# An antibody Fv at the helical face of prefoldin subunit alpha

A lysine, flanked by leucine, isoleucine and methionine side chains, marked a helical site on prefoldin subunit alpha from a Thermoprotei archaeon. The binder directed at this site was an antibody Fv.

Target sequence: MELLRFNSFEEFLRHLNAQIEQTRSQLSELLRRYNEIKERAERLRSIEERLSKALGVKLESVNEIDLKGLKLVVGARPTDEAQVLMEVIQSLKNRLEVLMKLQKLIEDIAKNLREISDMTLLVETVNDIPVKILLCEAK

Starting heavy and light variable domains: VH: QVQLVESGGGVVQPGRSLRLSCASSGFTFSSYNMHWVRQPPGKGLEWVAFIKNDGSQKYYSDSVKGRFTISRDNSKNTVYLQMNSLRAEDTALYYCARGPSEPFLYYGIDYWGQGTLVTVSS VL: EIVLTQSPSSLSASVQDRVTITCRASQVIVIDLAWFQQKPGKAPKLLIYAISFLQSGVPSRFRGSGSGTDFTLTISSLQPEDFATYYCQQGDDVPVTFGGGTKVDIK

The two are predicted to dock like this:
């Protein structure tokens, strides 16, 4: 948890916009990488499914070692990389959805309070996502 | 090759029922979410219903909620649409559609069947 | 519900023209904005997924772009086989919604 300080709604909105742009850039990069590996991963999955059917057994993934909650995958394949990319992309999508909803909410609040220019905002964040805003009088 | 083949369309009177089927092949059916989408003659596309890969989640457009039921049988690689209390405005070509496997495209669509025509008229 | 508004509703163009179609959403779309091509008597075909990514087998003359609520499909050099109706679609939230379509006709 962190505490951030802003001298106005406009300063806070600039911070939110920067976070949104950073998250959008990260998402775009991972989507591009996912798109590059997607066809290789799908082809490998098809091959593994055909072999599993033909041999009457389930083919196991590469060795995965649990190091007290940290998973180590040895001999990673395109399907393993695609899976990790999908997980991170989903997480960034969820984060971006939350930040964009907050941005719109804060824009609406700021519009309704536009004549109040001397406010300090104290913002509690969890994983860089605002969860509480204290409106304080500026000195 | 991903294939989706709809059947069960026809001409029915208002208030009657029809059951549409969509047989699938060329992919692991039980791993994919499925949709029904309709297109009235000469008009655009209208989403009808969604079903999760394991059947545990279903969503409907407001225009069909309470009258239509989507279901699936993963042992038969088939998705169904039970259409009750049919109205003239339900007249459309009904497409079966597959969702992509990516979780970040959960309600998306990647492949379509050829459609089956449902005509509701007196 | 996220309403998608496509424009124009129709256009006429010549082979090798650059064609631009827009899709405006009533709410932010984070990732799942897709473009479909539909020829008369045929099912829709996926062209672009996740705003800007080309589906396998789709020619590179098709390009998707945009963010937030404003999205664009561009055909850089129109070919005879591209005369069709195009739809945008969002899958970020239920109900799943489509744009009204854009018919691209030969001039």
């Amino acid at each position: 948890m962190e505490l951030l300080r802003f001298n106005s709604f406009e300063e806070f909105l600039r911070h939110l916009n920067a976070q949104i742009e950073q998250t959008r850039s990260q998402l775009s990069e991972l989507l591009r990488r996912y798109n590059e590996i997607k066809e290789r991963a799908e082809r490998l999955r098809s091959i593994e499914e055909r072999l599993s059917k033909a041999l009457g057994v389930k083919l196991e993934s590469v060795n995965e070692i649990d190091l007290k909650g940290l998973k180590l995958v040895v001999g990673a394949r395109p399907t393993d990389e695609a899976q990790v990319l999908m997980e991170v992309i989903q997480s960034l999508k969820n984060r971006l959805e939350v930040l964009m909803k907050l941005q719109k909410l804060i824009e609406d609040i700021a519009k309704n309070l536009r004549e109040i220019s001397d406010m300090t905002l104290l913002v509690e964040t969890v994983n860089d996502i605002p969860v509480k805003i204290l409106l304080c009088e500026a000195k | 090759q991903v294939q989706l083949v709809e059947s069960g369309g026809g001409v029915v009177q208002p208030g009657r029922s029809l059951r549409l089927s969509c047989a699938s092949s060329g992919f692991t059916f039980s791993s994919y979410n499925m949709h029904w989408v309709r297109q009235p003659p000469g008009k655009g596309l209208e989403w009808v219903a969604f079903i999760k890969n394991d059947g545990s989640q279903k969503y409907y457009s407001d225009s069909v909620k309470g009258r239509f039921t989507i279901s699936r049988d993963n042992s038969k690689n088939t998705v169904y649409l039970q259409m009750n209390s049919l109205r003239a405005e339900d007249t459309a070509l009904y497409y079966c559609a597959r969702g992509p496997s990516e979780p970040f495209l959960y309600y998306g669509i990647d492949y379509w069947g050829q459609g089956t025509l449902v005509t509701v008229s007196s | 519900e996220i309403v998608l508004t496509q424009s124009p509703s129709s256009l006429s163009a010549s082979v090798q023209d650059r064609v631009t179609i827009t899709c405006r959403a009533s709410q932010v779309i984070v990732i799942d904005l897709a473009w479909f091509q539909q020829k008369p008597g045929k099912a829709p075909k996926l062209l672009i997924y996740a705003i800007s990514f080309l589906q396998s087998g789709v020619p590179s003359r098709f390009r998707g772009s945009g963010s937030g609520t404003d999205f664009t499909l561009t055909i850089s050099s129109l070919q005879p086989e591209d005369f069709a109706t195009y739809y945008c679609q969002q899958g970020d939230d239920v109900p799943v919604t489509f744009g009204g379509g854009t018919k691209v006709d030969i001039k």

All structures here were computed, and designs were ranked by prediction, with no affinity measured. Numbering runs sequentially along each chain. Binder residues are marked heavy or light, and unmarked residues belong to the target. A script chose the swaps and applied each set to the template, meaning the best design up to that trial.

The lysine was Lys93. In the starting model it touched both antibody chains, forming a hydrogen bond with the backbone of heavy Phe104 and a salt bridge with light Asp92. Beside it lay a largely hydrophobic patch of Leu31, Tyr34, Met86 and Ile89.

## The light-chain edge and the hydrophobic patch

In trial 1, light Val30Pro, light Phe53Tyr and light Ser56Ala ranked far worse than the starting design. Light Val30 in CDR-L1 had rested against Lys93, Leu96 and Glu97. In CDR-L2, light Phe53 had covered Leu31, Arg32 and Asn35, and light Ser56 had hydrogen-bonded to Glu39. The variant could not be placed reliably on the target, so its contacts were unknown. Proline restricts the backbone, tyrosine adds a polar group to the ring, and alanine lacks serine's hydroxyl, so any of them could have contributed.

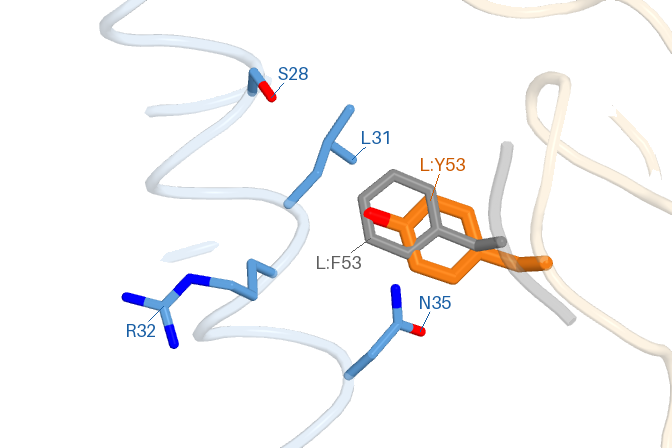
Light Phe53Tyr near Leu31, Arg32 and Asn35, with the old side chain in gray, the new one in orange and target residues in blue. Here and below, any dashes link polar atoms that lie close in one sampled model; only those that persist from model to model count as bonds in the text.

Trial 2 combined heavy Thr28Ile, heavy Phe104Tyr and light Leu54Phe, and came out behind in the prediction. Heavy Thr28 had only grazed Glu49, and light Leu54 had done the same at Asn35. Heavy Phe104 in CDR-H3 was far more involved, with its ring against the hydrophobic patch and its backbone hydrogen-bonded to Gln90 and Lys93. No dependable model of the complex emerged. A hydroxyl with no partner among these nonpolar side chains would be a plausible cost, although the swap was not tested alone.

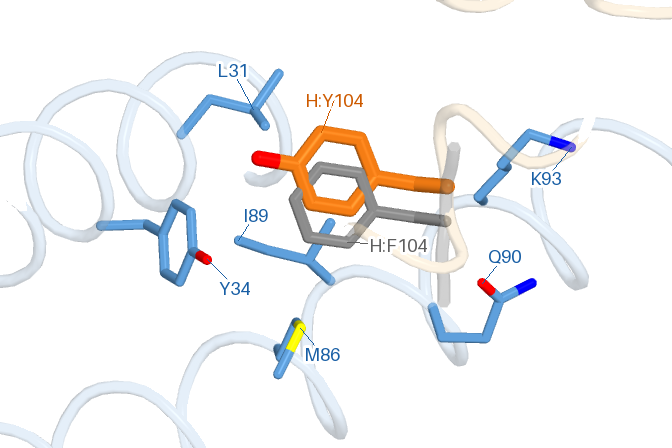
Heavy Phe104Tyr among Leu31, Tyr34, Met86 and Ile89.

Predicted binding was far weaker in trial 3, which joined heavy Phe104Tyr to light Val30His and light Gln55Tyr. Light Gln55 had made no lasting target contact, while histidine put a larger, polar ring where light Val30 had met Lys93, Leu96 and Glu97. The binding position was again uncertain. The recurrence of tyrosine at heavy 104 added to the suspicion that it suited the patch poorly.

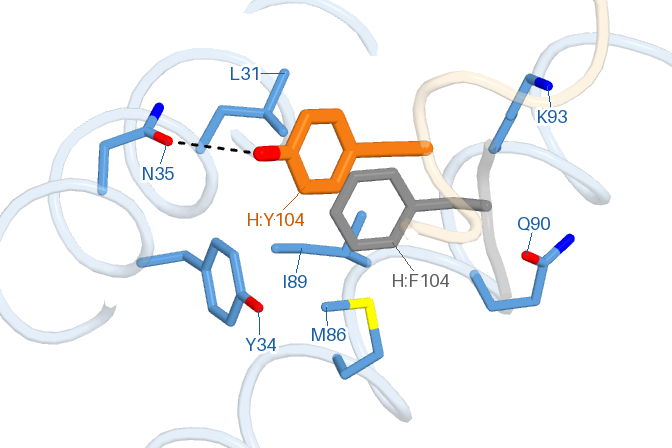
Heavy Phe104Tyr with Leu31, Tyr34, Met86, Ile89 and Lys93.

Heavy Phe104Gln and light Gln55Asp, in trial 4, also ranked far worse. The model did not settle on a binding position. Since light Gln55 had no steady partner, the likelier cause was the exchange of a flat, nonpolar ring for a flexible amide in the patch, though the added negative charge could not be excluded.

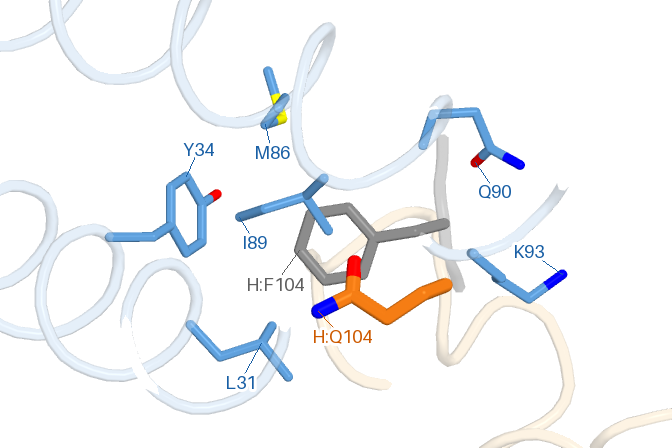
Heavy Phe104Gln beside Leu31, Tyr34, Met86 and Ile89.

Trial 5 introduced light Ile31Gly, light Tyr49Phe and light Ser56Ala, and fell far behind in the prediction. Glycine removed the side chain that had lain against Leu27, Leu31 and Lys93. The other swaps removed the hydroxyls of light Tyr49, a framework residue hydrogen-bonded to Asn35, and light Ser56, the partner of Glu39. No trustworthy complex was obtained, and these losses could not be weighed separately. The starting design remained the template.

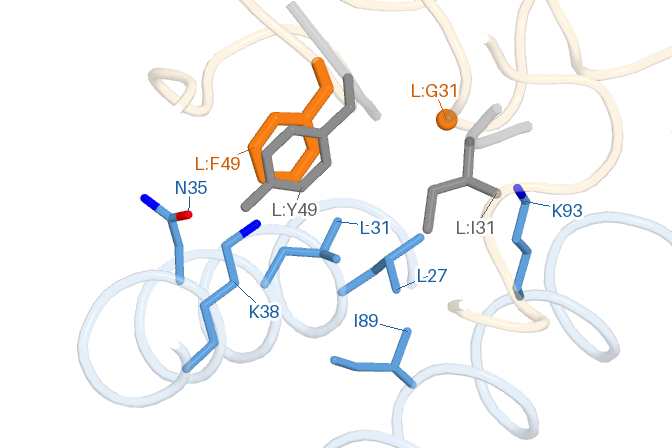
Light Ile31Gly and light Tyr49Phe near Leu27, Leu31, Asn35 and Lys93.

## The loops around Lys93 and Glu97

In trial 6, light Val30Gly and light Asp92Gly ranked better than the template. Light Gly30 gave up the valine's contacts with Lys93, Leu96 and Glu97, and its backbone hydrogen-bonded to Arg24. The salt bridge from light Asp92 in CDR-L3 to Lys93 disappeared, and the glycine found no steady partner.

The heavy chain's contacts changed as well. Heavy Tyr106 gained hydrogen bonds to Gln90 and Glu97 and leaned on Lys93, while heavy Pro103 lost Met86 and the backbone of heavy Phe104 lost Gln90. Removing the side chains may have let the loops settle differently, which proline or histidine at light 30 might not have allowed. Neither glycine could be credited alone, and both were carried forward in the new template.

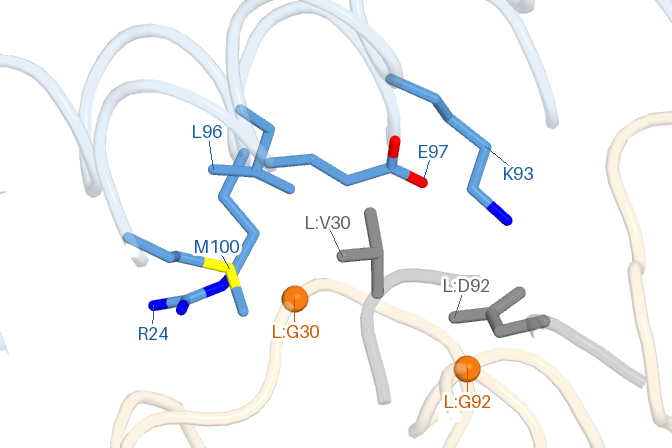
Light Val30Gly and light Asp92Gly with Arg24, Lys93, Leu96 and Glu97.

Trial 7, comprising heavy Phe104Tyr, heavy Tyr106Phe and light Phe53Tyr, had far weaker predicted binding than this template. Phenylalanine at heavy 106 lacked the hydroxyl available for hydrogen bonding to Gln90 and Glu97. The other swaps added hydroxyls to the rings lying on the hydrophobic patch and on Leu31 and Arg32. The variant's placement was unreliable, but polarity had arguably been taken from a polar site and added to less polar ones.

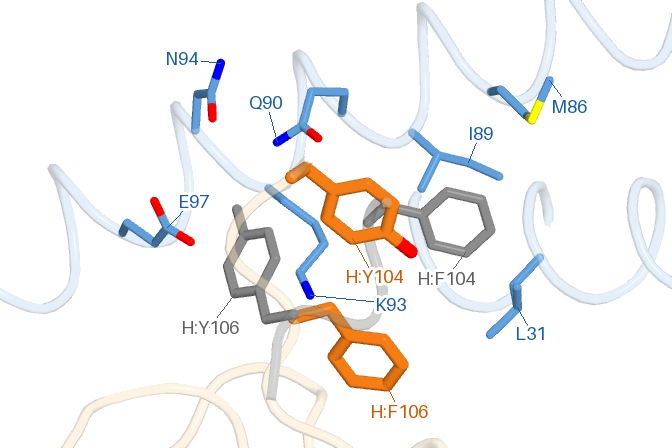
Heavy Phe104Tyr and heavy Tyr106Phe, laid onto the template's pose, near Met86, Ile89, Gln90, Lys93 and Glu97.

With light Val28Thr, light Ile29Val and light Ile51Met, trial 8 ranked worse. Light Thr28 sat against Met100, which the valine had only brushed along with Arg24. Light Val29 kept the isoleucine's backbone hydrogen bond to Arg24, and light 51 had no steady contact in either form. The backbone bond from light Gly30 to Arg24 was lost, however. A small shift of CDR-L1 may therefore have outweighed the closer contact with Met100.

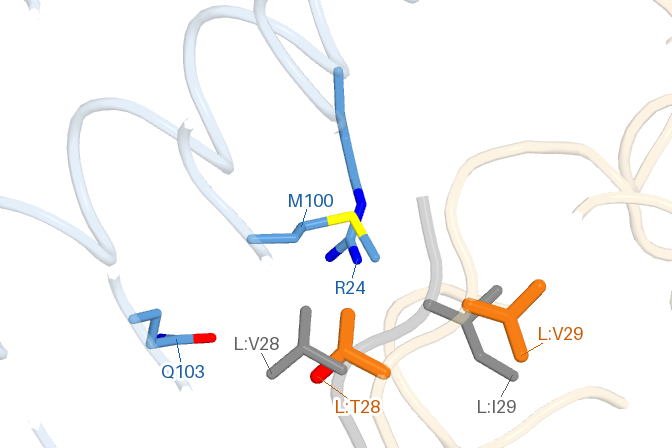
Light Val28Thr and light Ile29Val near Arg24, Met100 and Gln103.

Heavy Tyr106Phe and light Asp32Thr left trial 9 far behind in the prediction. Light Asp32 in CDR-L1 had formed a salt bridge with Lys93, which neutral threonine could not reproduce, and heavy 106 again lost its hydroxyl. The complex was too uncertain to inspect. Both swaps removed polar partners from the stretch of Gln90, Lys93 and Glu97, a possible reason for the decline.

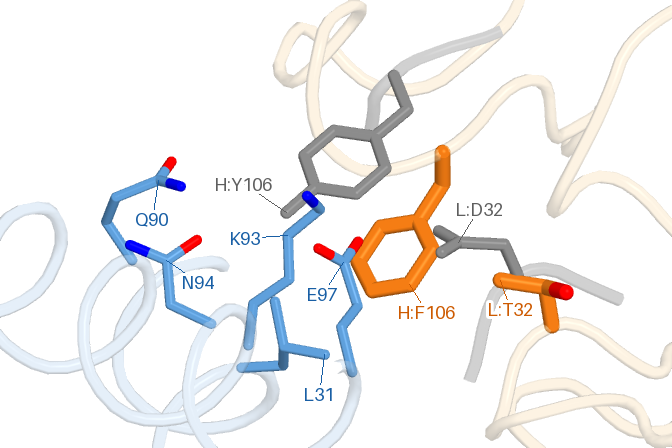
Heavy Tyr106Phe and light Asp32Thr beside Gln90, Lys93 and Glu97.

Predicted binding was stronger in trial 10, which brought together heavy Phe104Trp, heavy Tyr106Arg and light Val28Asn. Heavy Trp104 retained the patch contacts and the backbone bond to Lys93, and also packed against that lysine. Heavy Arg106 replaced the tyrosine's hydrogen bonds with one to Asn94 and a salt bridge to Glu97, while bringing its positive charge close to Lys93. Light Asn28 rested on Met100. Elsewhere, heavy Glu102 lost its contacts with Tyr34, and light Ile29 lost its backbone bond to Arg24.

The broader ring and the new charge pair were plausible sources of the gain, although no swap was isolated. The accommodation of tryptophan also suggested that bulk alone had not been the difficulty with tyrosine at heavy 104. All three swaps entered the template.

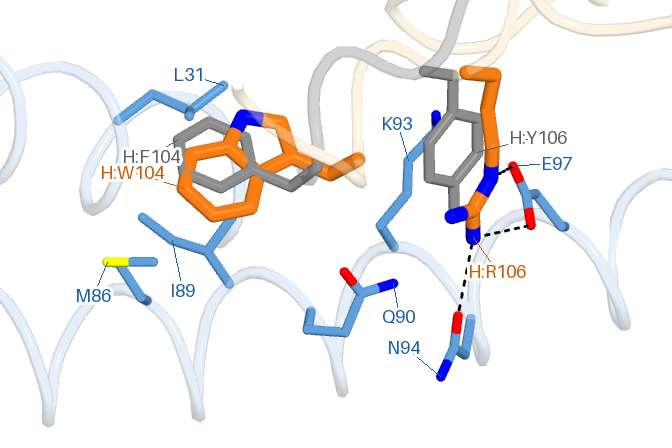
Heavy Phe104Trp and heavy Tyr106Arg with Leu31, Met86, Ile89, Lys93, Asn94 and Glu97.

## The surface around Leu31, Asn35 and Lys38

Trial 11 made the swaps heavy Pro103Asn, light Tyr49Gly and light Phe53Lys, and ranked far worse than the updated template. Heavy Pro103 had only skimmed Gln90, though it may have stiffened CDR-H3. Glycine removed light Tyr49's means of reaching Asn35, and lysine put a positive charge where the light Phe53 ring had met Leu31 and Arg32. Repulsion from that arginine was conceivable, but no reliable model was available to show it.

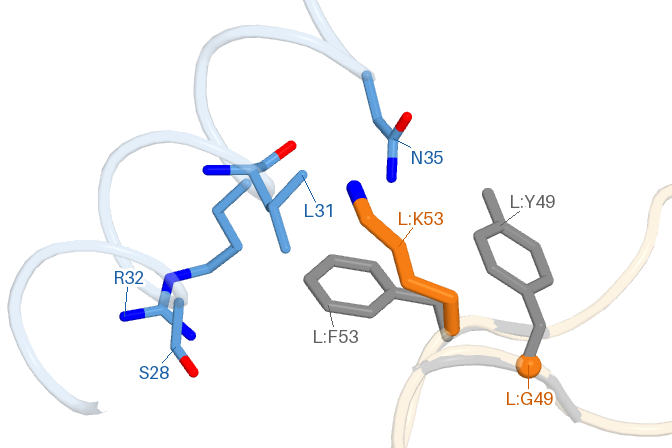
Light Phe53Lys and light Tyr49Gly, laid onto the template's pose, near Leu31, Arg32 and Asn35.

In trial 12, heavy Glu102Tyr and light Ile31Phe came out far behind in the prediction. Tyrosine could not keep the salt bridge from heavy Glu102 to Lys38, and phenylalanine may have been too bulky where light Ile31 had fitted against Leu27 and Lys93. The variant's position was unresolved. Together with the earlier glycine, it hinted at a preference for a medium-sized side chain at light 31.

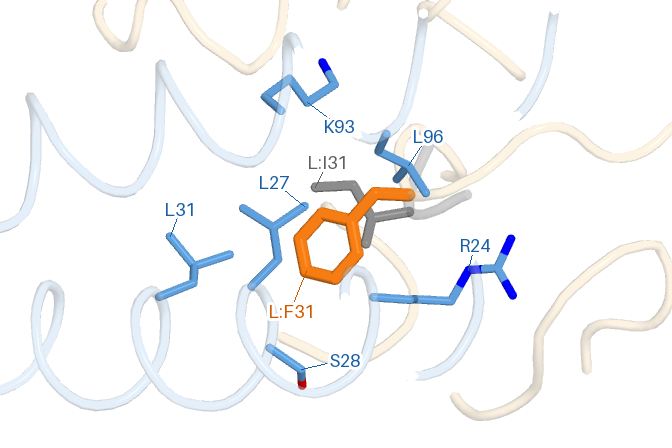
Light Ile31Phe near Leu27, Leu31, Lys93 and Leu96.

Light Asn28Tyr and light Tyr49Leu gave far weaker predicted binding in trial 13. A large ring replaced the small amide beside Met100, and leucine offered no side-chain hydrogen bond to Asn35. With no credible placement to examine, crowding and the lost bond both remained possible explanations.

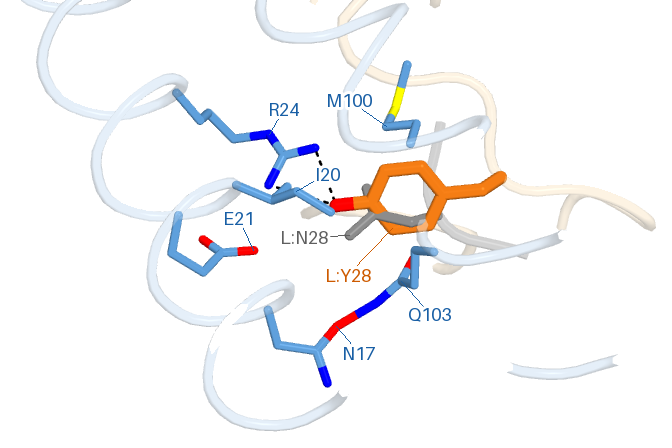
Light Asn28Tyr near Ile20, Arg24, Met100 and Gln103.

Trial 14 carried heavy Glu102Trp, light Asp32Asn and light Phe53Lys, and ranked far worse. It neutralized the acids paired with Lys38 and Lys93 and again placed a lysine near Arg32. Asparagine might have eased the repulsion between light Asp32 and nearby Glu97, but overall the binder became more positive opposite basic target residues. This was an inference from chemistry, since the modelled position was not dependable.

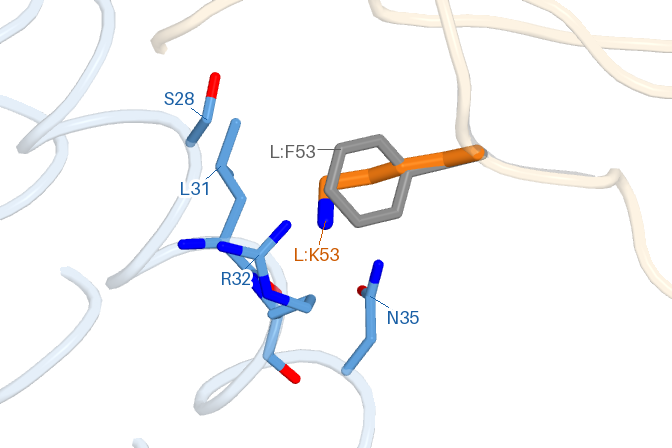
Light Phe53Lys, laid onto the template's pose, beside Leu31, Arg32 and Asn35.

Light Tyr49Trp with light Phe53Asp put trial 15 far behind in the prediction. Light Trp49 lost the hydrogen bond to Asn35 and made only glancing contact there and at Leu31. Light Asp53 had little contact with Leu31, Arg32 or Asn35, and formed no salt bridge to the arginine. Heavy Glu102 regained Tyr34 but approached the like-charged Glu42, and heavy Arg106 lost its bond to Asn94. Opposite charge thus appeared a poor substitute for the ring at light 53, although the accompanying tryptophan clouded that reading.

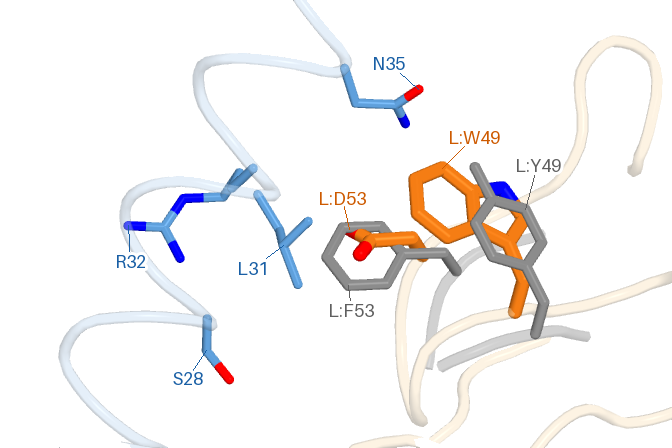
Light Phe53Asp and light Tyr49Trp near Leu31, Arg32 and Asn35.

## The tip of CDR-H3 and the edge of CDR-L1

In trial 16, heavy Pro103Gly, heavy Trp104Phe and light Gln27Asn ranked far worse. Heavy Gly103 skimmed Gln90 as the proline had. Heavy Phe104 kept the patch and the backbone bond to Lys93, but lay against Gln90 in place of that lysine. The shorter light Asn27 lost the glutamine's contact with Lys104. Heavy Glu102 recovered its packing and hydrogen bond with Tyr34, while heavy Arg106 lost Asn94. These modest changes did not fully explain so large a drop, and greater loop flexibility may have contributed.

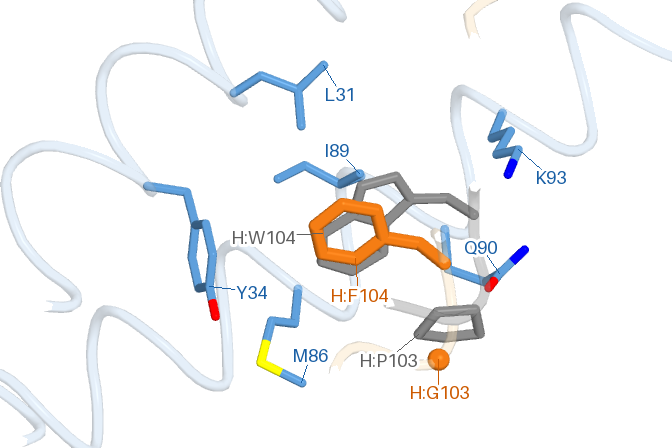
Heavy Trp104Phe and heavy Pro103Gly with Leu31, Tyr34, Met86, Ile89, Gln90 and Lys93.

## The interface as a whole

The best design overall came from trial 10. It carried light Val28Asn, light Val30Gly, light Asp92Gly, heavy Phe104Trp and heavy Tyr106Arg. It ranked far better than the start, and its interface was predicted with moderate confidence.

Final sequence: VH: QVQLVESGGGVVQPGRSLRLSCASSGFTFSSYNMHWVRQPPGKGLEWVAFIKNDGSQKYYSDSVKGRFTISRDNSKNTVYLQMNSLRAEDTALYYCARGPSEPWLRYGIDYWGQGTLVTVSS VL: EIVLTQSPSSLSASVQDRVTITCRASQNIGIDLAWFQQKPGKAPKLLIYAISFLQSGVPSRFRGSGSGTDFTLTISSLQPEDFATYYCQQGGDVPVTFGGGTKVDIK

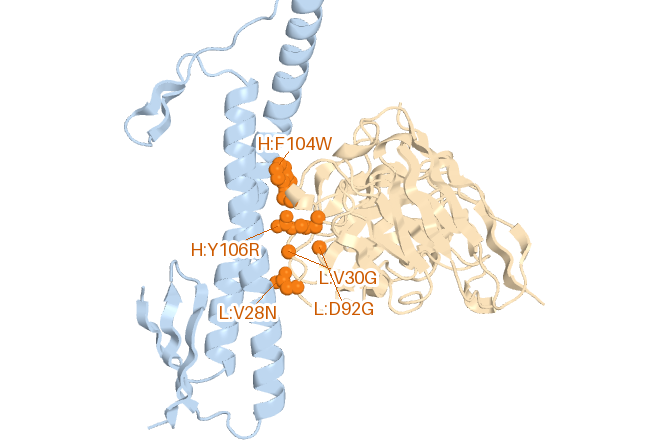
The final complex, with the target in pale blue, the binder in pale orange and side chains that differ from the start as orange spheres.

Because swaps were always tested in groups, the preferences at single positions remained tentative. At the center, the predictions favored a large, mostly nonpolar ring at heavy 104, covering Leu31, Tyr34, Met86 and Ile89, with tryptophan also reaching Lys93. They favored a hydrogen-bonding side chain at heavy 106, with arginine serving Asn94 and Glu97, and acids at heavy 102 and light 32 opposite Lys38 and Lys93.

Along the rest of the light chain, the favored design kept Ile31 against the target's Leu27, Tyr49 bonded to the target's Asn35, and Phe53 over the target's Leu31 and Arg32. Light Gln27, light Asn28 and light Ser67 reached Lys104, Met100 and Arg24, respectively, and the glycines at light 30 and 92 were favored as a pair. The predictions argued against combinations that put tyrosine or glutamine at heavy 104, phenylalanine at heavy 106, or a hydroxyl or charge at light 53. They likewise disfavored those that replaced light Tyr49 or heavy Pro103, greatly resized light Ile31, or neutralized the acids facing Lys38 and Lys93 in the final design.